Client: My target is a putative single-stranded DNA binding protein from Corallinophycidae.

Target sequence: MNICLLTARVIESPKRIFHNNQYLTEFTISFPHLKKKLCCTTVICSGKMSQEAFDLYYLGDYIILEGRLLIKKSPNQKFKLVIKIINLHPAHIFINKW

Starting nanobody: QVQLVESGGGLVQAGGSLRLSCAASGATGSLKWMTWFRQAPGKEREFVAAVYVSSGYTTYLPSVKGRFTISRDNAKNTVYLQMSSLKPEDTAVYYCGGKEDDGPLDPGDFDYWGQGTQVTVSS

In silico complex, binder last:
């Protein structure tokens, strides 16, 4: 089973990407990695979620996401974490801001 | 390749202000984060402030929040750290870091570093 659940913040607005005859939506999130530290990663939405993510989520939004972890190899031969979204929800604003 | 050059450091009395600059040159379009770190003698390099280049999102070390402001001039590929209400504890070499990819904002995960600029705050 490859499923993660995160509370995260949108730190770059969603953008549409055309790939393999379909539109994806991509954006960047931040989340606490360790106490006092942030980590960021790319999230990808496909299918019905692609349009919803593009239309309803904005820079600065706090979200709850459910997704699958993917490892991609960048052109620089580095491995990077990417999250393929299963579900997105708005988060309540009572979390500590980062 | 990206080159980072810090400037603006110096000697200042407690309560004073300084503005640090980090000029980026080269393939700067690859940068996702530009970040200020600092290092006092005998201590580990400490995160101070960061800006996400594409969106302008900022985040700060809690002890400097409200006193320091990170900003970016997109036209000049330059990041600033406006420091105010300076304390002797802020004395350190300040480093500009550039990061091309996602991941933690730890010093070991940064791709480019400047040479540092000394800030000394006297009482």
């Amino acid at each position: 089973m490859n499923i993660c659940l995160l509370t995260a913040r949108v730190i770059e607005s969603p953008k549409r990407i055309f790939h393999n005859n379909q539109y994806l939506t991509e954006f960047t999130i931040s989340f606490p990695h360790l106490k006092k530290k942030l980590c960021c990663t790319t999230v990808i939405c496909s299918g019905k979620m692609s349009q919803e993510a593009f239309d309803l989520y904005y820079l600065g939004d706090y979200i709850i996401l459910e997704g699958r972890l993917l490892i991609k190899k960048s052109p620089n031969q580095k491995f990077k974490l990417v999250i393929k979204i299963i579900n997105l929800h708005p988060a309540h604003i009572f979390i500590n801001k980062w | 390749q990206v080159q980072l050059v810090e400037s603006g450091g110096g000697l200042v009395q407690a309560g004073g202000s300084l503005r640090l600059s980090c000029a980026a040159s080269g393939a700067t379009g690859s940068l996702k984060w530009m970040t200020w770190f600092r290092q006092a003698p005998g201590k580990e390099r400490e995160f101070v402030a960061a800006v996400y280049v594409s969106s302008g999102y900022t985040t700060y070390l809690p002890s400097v929040k409200g006193r320091f402001t990170i900003s970016r001039d997109n036209a000049k590929n330059t990041v600033y750290l406006q420091m105010s209400s300076l304390k002797p504890e802020d004395t350190a070499v300040y480093y500009c870091g550039g990061k091309e990819d996602d991941g933690p904002l730890d010093p070991g995960d940064f791709d480019y570093w400047g040479q540092g600029t000394q800030v000394t705050v006297s009482s």

How does the nanobody sit on it?

Consultant: Every structure and binding effect here comes from computation rather than measurement. Numbering is sequential along each chain, not by an antibody scheme.

The binder's CDR3 runs along a target strand, with Gly103 and Leu105 forming backbone hydrogen bonds to target Cys40 and Leu38. Aspartates in that loop form salt bridges with target Lys37 and Lys78. Binder Trp33 in CDR1 and Tyr52 and Tyr57 in CDR2 gather around target Ile11.

Client: Does the variant with Trp33 to Phe and Tyr57 to Leu outperform the starting design at binding?

Consultant: Yes, it is predicted to. Phe33 keeps the tryptophan's contacts with target Ile11 and Cys40. Leu57 still lies against target Arg9 and Ile11 and adds Leu59 and Gly60, while the backbone of binder Thr58 gains a hydrogen bond to that arginine. Smaller hydrophobic side chains may let the loops settle closer, though neither replacement can be credited alone. Both carry forward in the running best.

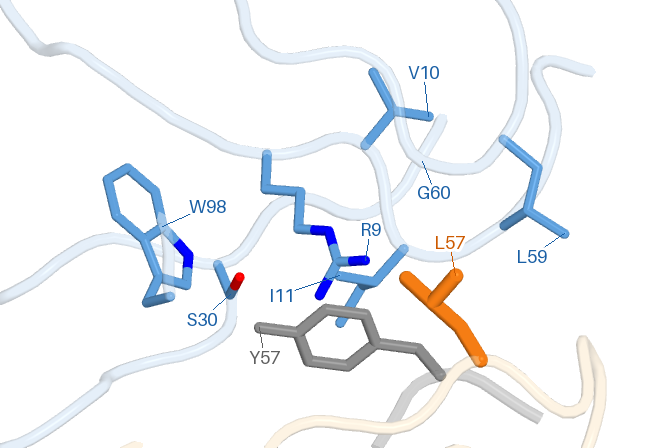
Tyr57 to Leu, with the old side chain gray, the new one orange and target residues, including Arg9, Ile11 and Leu59, blue. These views use one predicted model apiece and draw its polar contacts as dashes; the description keeps to bonds found in a majority of the models.

Client: Asp102 to Leu with Gly103 to Val: keep or toss?

Consultant: Toss; predicted binding worsens sharply. In the running best, Asp102 hydrogen-bonds to target Thr42 and pairs with target Lys80, while Gly103 bonds to the backbone of target Cys40. The variant has no reliable placement. A branched valine may disrupt the backbone pairing, but the two replacements are not separated here.

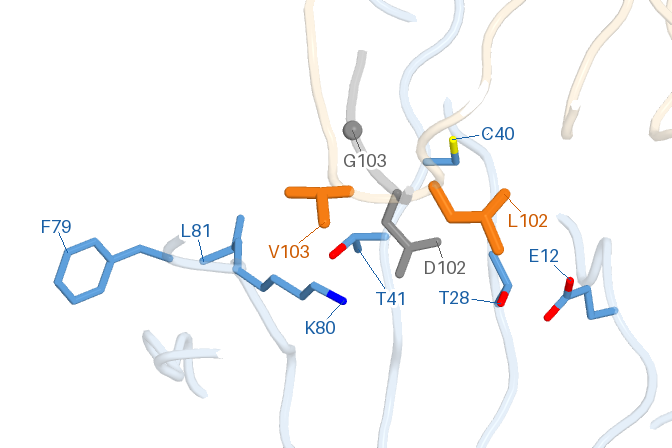
Asp102 to Leu and Gly103 to Val, near target Thr28, Cys40 and Lys80.

Client: After Thr58 to Tyr, does binding go down?

Consultant: Yes, it is expected to go down. Either residue bonds to target Arg9 through its backbone, and the ring adds no target contact. The contacts don't explain the loss.

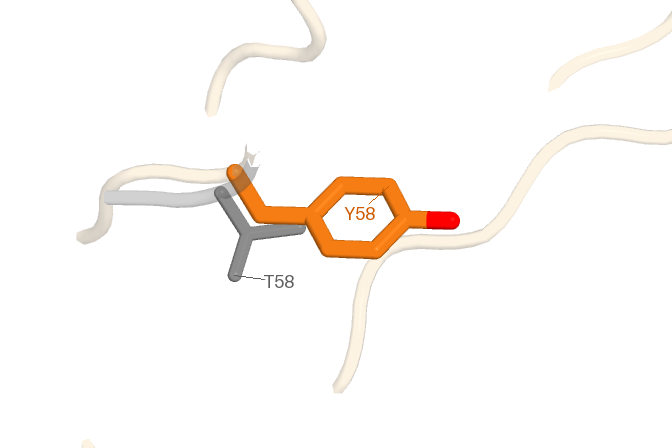
Thr58 to Tyr, with no target residue close enough to draw.

Client: Rank Asp102 to Ile against the running best: which binds more strongly?

Consultant: The running best, by prediction. Isoleucine rests against target Thr28, Cys40 and Thr41, but gives up the aspartate's hydrogen bonds to Thr42 and salt bridge to Lys80. Binder Pro104 also leaves target His33. The new packing apparently fails to repay those losses.

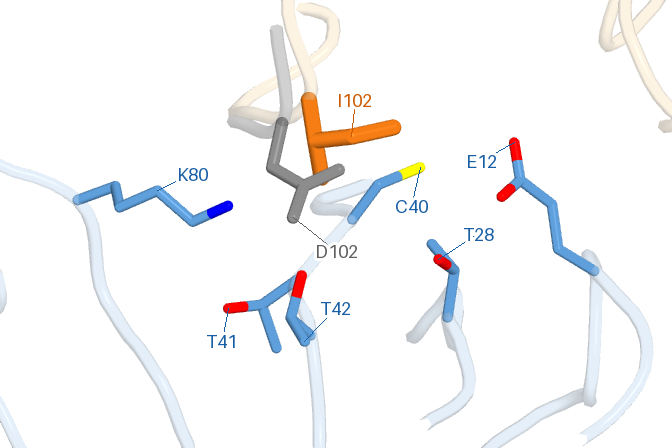
Asp102 to Ile, near target Thr28, Thr42 and Lys80.

Client: What verdict would you give Leu57 to Tyr with Leu105 to Asn?

Consultant: Very unfavourable; computed binding drops steeply. No dependable complex emerges. Leu105 normally covers target Leu38 and Cys40, a nonpolar patch that would suit asparagine poorly. Since the starting design docks with Tyr57, I suspect Asn105 more, though reverting binder position 57 may also contribute.

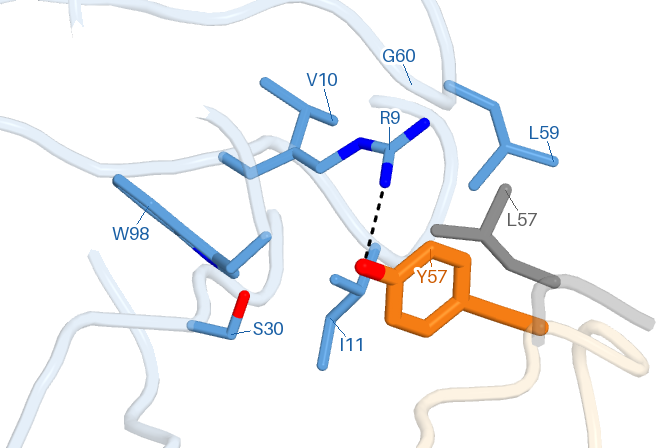
Leu57 to Tyr, near target Arg9, Ile11 and Leu59.

Client: Does Gly103 to Lys enhance binding?

Consultant: No, it greatly reduces predicted binding. Glycine pairs backbone to backbone with target Cys40, whereas the lysine variant finds no convincing position. That close approach probably leaves little room for a side chain, or needs a backbone shape that glycine adopts most easily.

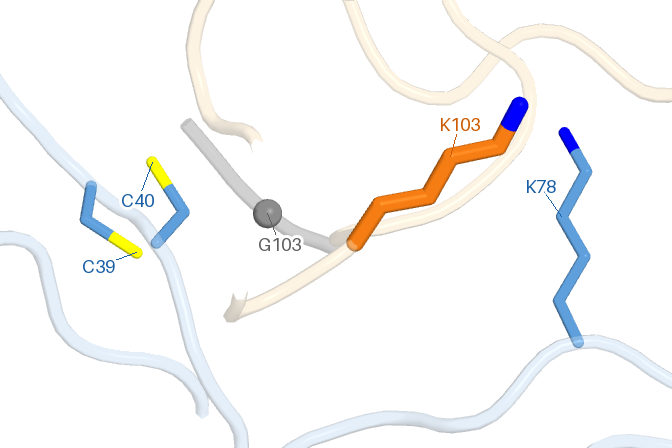
Gly103 to Lys laid onto the earlier design's pose, near target Cys39, Cys40 and Lys78.

Client: Does Asp106 to Thr outperform the running best?

Consultant: No, it underperforms in the predictions. The aspartate's hydrogen bond to target His33 gives way to packing against target Lys37. Losing both that bond and a negative charge beside a lysine plausibly accounts for it.

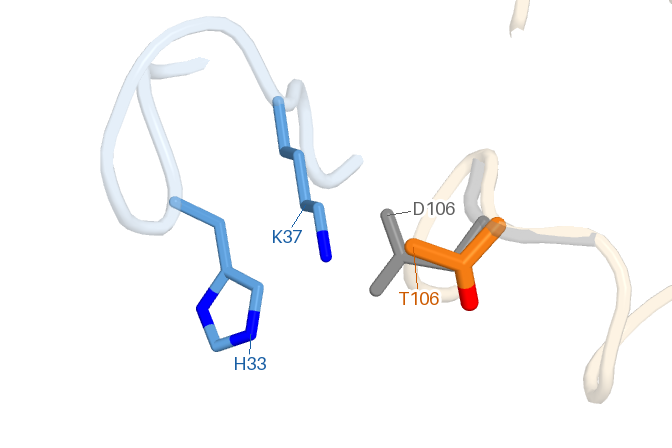
Asp106 to Thr, near target His33 and Lys37.

Client: Ser54 to Arg with Leu57 to Gln: keep or toss?

Consultant: Toss; modelled binding worsens. Arg54 turns a hydrogen bond with target Glu12 into a salt bridge, but brings positive charge near target Lys15. Gln57 hydrogen-bonds to target Arg9, yet sets a polar group against target Ile11 and Leu59. Either drawback could outweigh the gains.

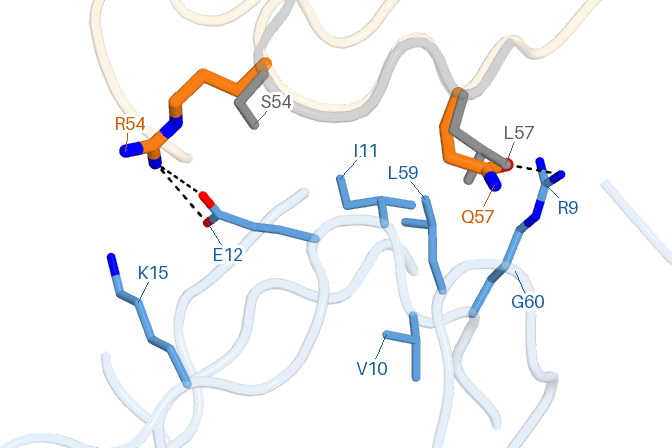
Ser54 to Arg and Leu57 to Gln, near target Arg9, Ile11, Glu12 and Lys15.

Client: Does binding go down after Leu105 to Phe?

Consultant: No, it is predicted to stay about level. Phenylalanine keeps the backbone bond to target Leu38 and the contact with Cys40, though it stops packing against Leu38. Binder Asp106 gains a salt bridge to target Lys37. The site seems to tolerate another hydrophobic residue, but the running best retains Leu105.

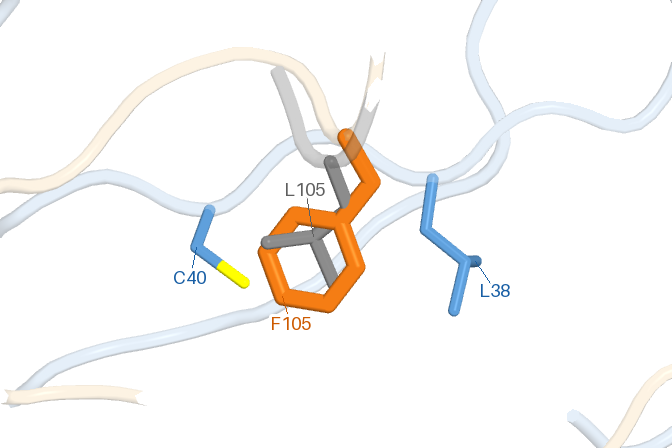
Leu105 to Phe, near target Leu38 and Cys40.

Client: What is your verdict on Asp101 to Tyr?

Consultant: Strongly unfavourable; predicted binding falls a long way. The aspartate only grazes target Ser74 and Lys80, yet the variant cannot be placed with confidence. Such light contacts don't explain so large a loss. The charge may matter near the target's lysines, or the ring may disturb CDR3.

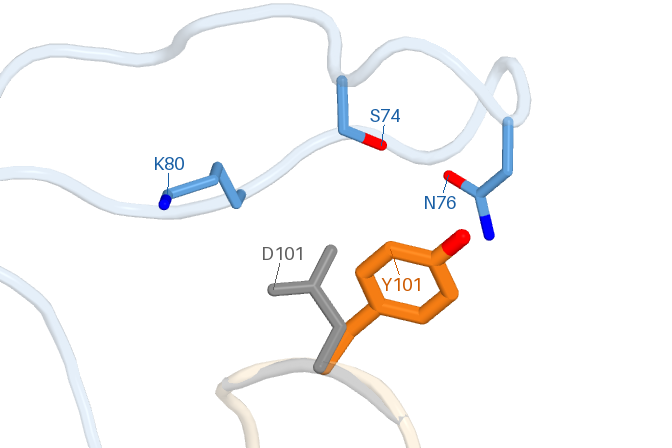
Asp101 to Tyr, near target Ser74, Asn76 and Lys80.

Client: Does Phe33 to Leu enhance binding?

Consultant: No, it reduces computed binding. Phenylalanine touches target Ile11 and Cys40, whereas leucine makes no lasting target contact. Binder Leu105 also shifts from target Cys40 to Cys39. Hydrophobicity alone seems insufficient without the ring's reach.

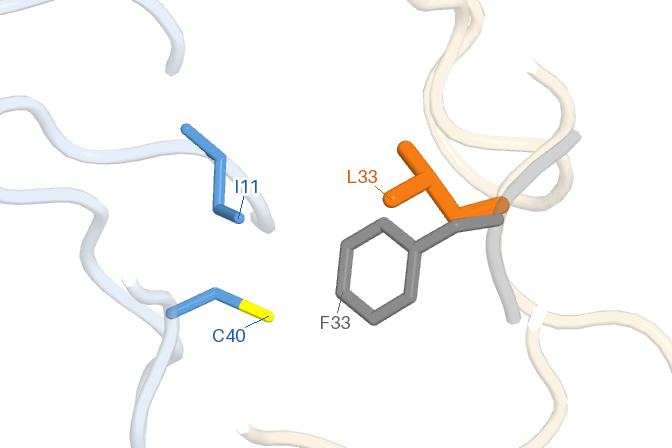
Phe33 to Leu, near target Ile11 and Cys40.

Client: Does Gly103 to Ile outperform the running best?

Consultant: No, it is predicted to underperform badly. Glycine's backbone pairing with target Cys40 gives way to an uncertain placement. A hydrophobic side chain fares as poorly as lysine, which suggests a problem of space or backbone shape rather than charge.

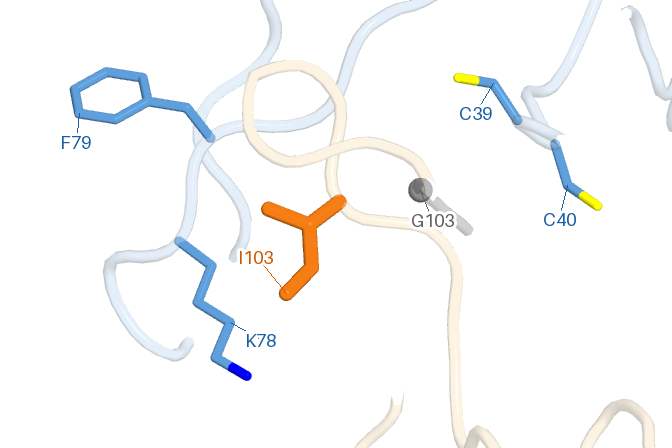
Gly103 to Ile, near target Cys39, Cys40 and Phe79.

Client: Tyr52 to Phe with Gly103 to Asn: keep or toss?

Consultant: Toss; expected binding is far worse. Tyr52 lies against target Ile11 and Gly103 pairs with target Cys40 in the running best, but the variant has no trustworthy bound arrangement. Losing the glycine could suffice, so this says little about the tyrosine's hydroxyl.

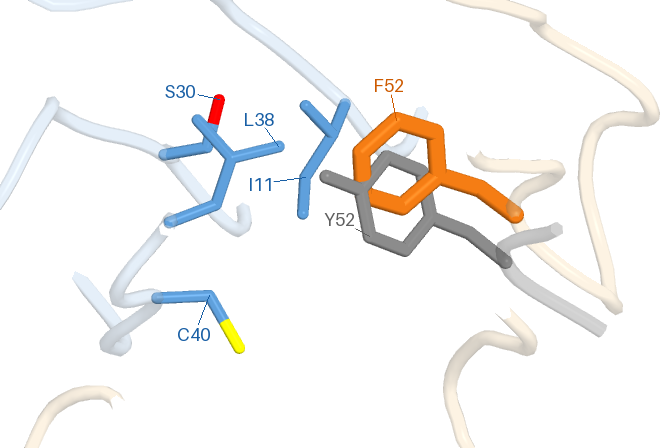
Tyr52 to Phe, near target Ile11, Ser30, Leu38 and Cys40.

Client: After Thr59 to Met, does binding go down?

Consultant: No, predicted binding goes up instead, and by a lot. Threonine touches only target Leu38, while methionine spans Ile11, Leu38 and Trp98. Its long, flexible, nonpolar side chain probably fills space that threonine cannot reach. In the binder's framework, Phe47 now meets target Leu38 and Leu61 meets target Lys36, although binder Asp102 loosens from target Cys40 and Thr41. Met59 joins the running best.

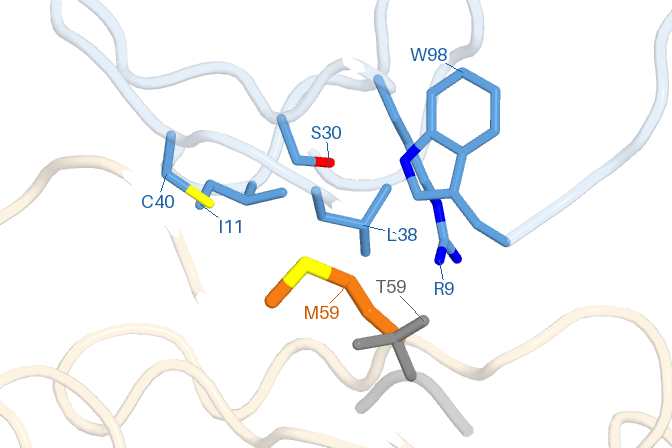
Thr59 to Met, near target Ile11, Leu38 and Trp98.

Client: Which binds more strongly, Gly29 to Ser or the running best?

Consultant: Neither; they look equivalent in the predictions. Neither residue at this CDR1 position holds a contact with the target. Binder Pro62 picks up target Asn96 without evident benefit, so Gly29 stays.

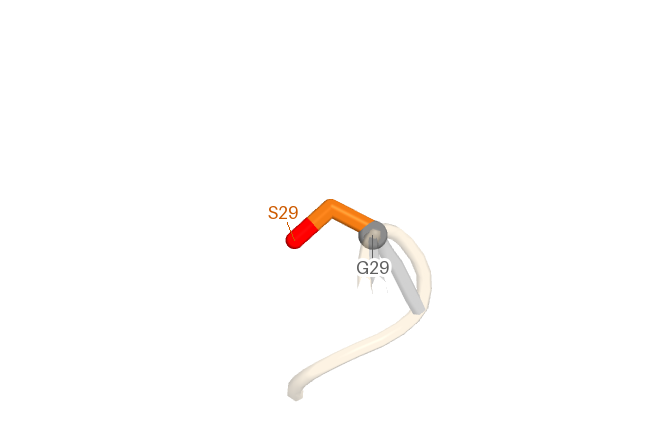
Gly29 to Ser, with no target residue close enough to draw.

Client: What verdict does Leu57 to Asp get?

Consultant: Unfavourable; modelled binding goes down sharply. Aspartate forms a salt bridge with target Arg9 and, like leucine, touches Ile11 and Leu59. But binder Thr58 loses its backbone bond to the arginine, and binder Met59 loses target Ile11 and Trp98. Burying a charge against nonpolar residues probably costs more than the salt bridge returns.

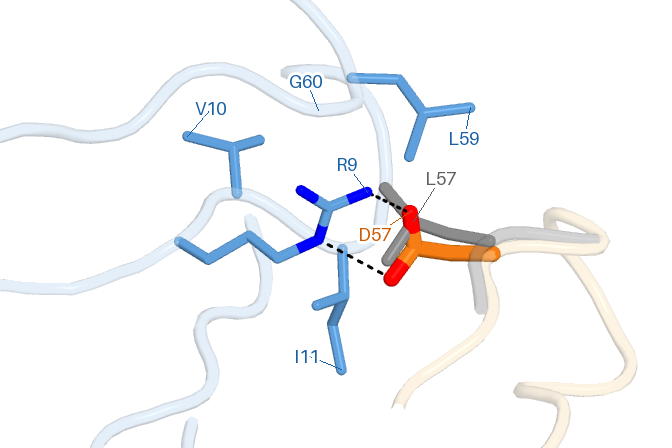
Leu57 to Asp, near target Arg9, Ile11 and Leu59.

Client: Does Ser55 to Phe enhance binding?

Consultant: No, it is predicted to reduce binding greatly. Serine hydrogen-bonds to the backbone of target Ile11. The ring leans on target Glu12 and Leu59 but loses that bond, and binder Ser54 loses its own to Glu12. Bulk here seems to disrupt a close polar fit.

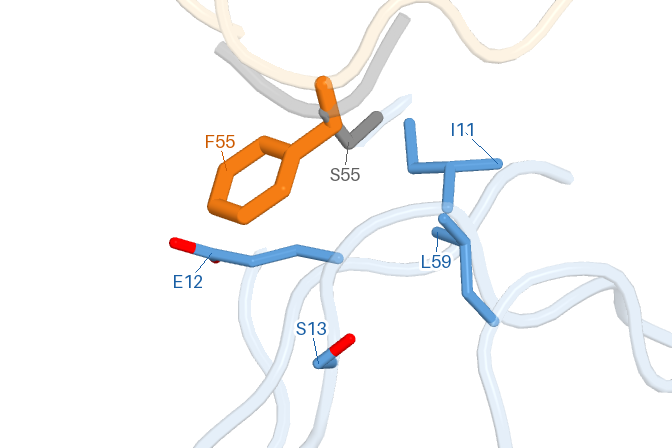
Ser55 to Phe, near target Ile11, Glu12 and Leu59.

Client: Does Asp102 to Leu, by itself, outperform the running best?

Consultant: Yes, its predicted binding is stronger, and it carries forward. With Met59 present, Asp102 only brushes the target, whereas leucine settles against target Thr28, Cys40 and Thr41. Binder Tyr52 also gains a hydrogen bond to target Glu12.

Isoleucine reaches those same residues yet loses, but it replaces an aspartate that is still well bonded. Either that context or leucine's different branching could explain the contrast. This result also points to Val103 as the likely problem in the earlier pair.

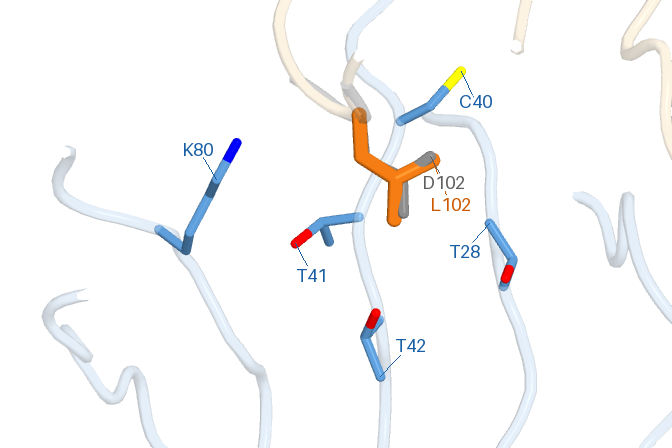
Asp102 to Leu, near target Thr28, Cys40 and Thr41.

Client: Which design is best overall?

Consultant: The one combining Trp33 to Phe, Tyr57 to Leu, Thr59 to Met and Asp102 to Leu. It is predicted to bind far better than the start, with a confidently modelled interface.

Final sequence: QVQLVESGGGLVQAGGSLRLSCAASGATGSLKFMTWFRQAPGKEREFVAAVYVSSGLTMYLPSVKGRFTISRDNAKNTVYLQMSSLKPEDTAVYYCGGKEDLGPLDPGDFDYWGQGTQVTVSS

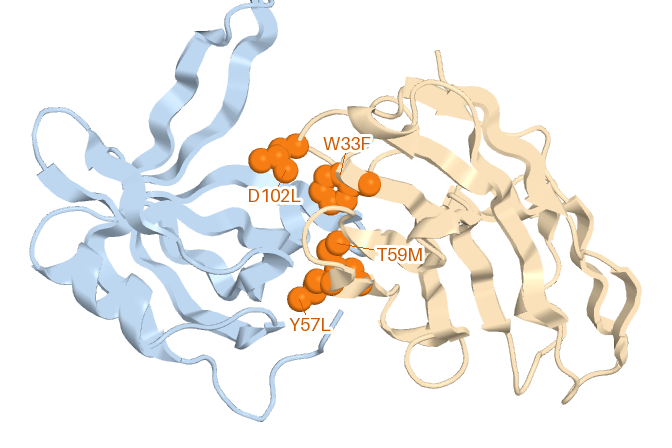
The whole final complex, with the target pale blue, the binder pale orange and side chains that differ from the start as orange spheres.

Client: So what does this target want from a binder?

Consultant: The predictions favour hydrophobic cover over target Ile11, Leu38 and Cys40. On the binder, that means an aromatic ring at 33, leucine at 57, leucine or phenylalanine at 105, and especially methionine at 59, reaching target Trp98. With that methionine present, leucine suits 102.

They also favour glycine at binder position 103 for backbone pairing, small hydrogen-bonding serines at 54 and 55, and aspartates at 101 and 106. In the final design, Asp101 pairs with target Lys78 and Lys80, and Asp106 bonds to target His33.

They argue against replacing the binder's Gly103, putting bulky rings at 55, 58 or 101, or placing a negative charge at 57, even where it gains a salt bridge.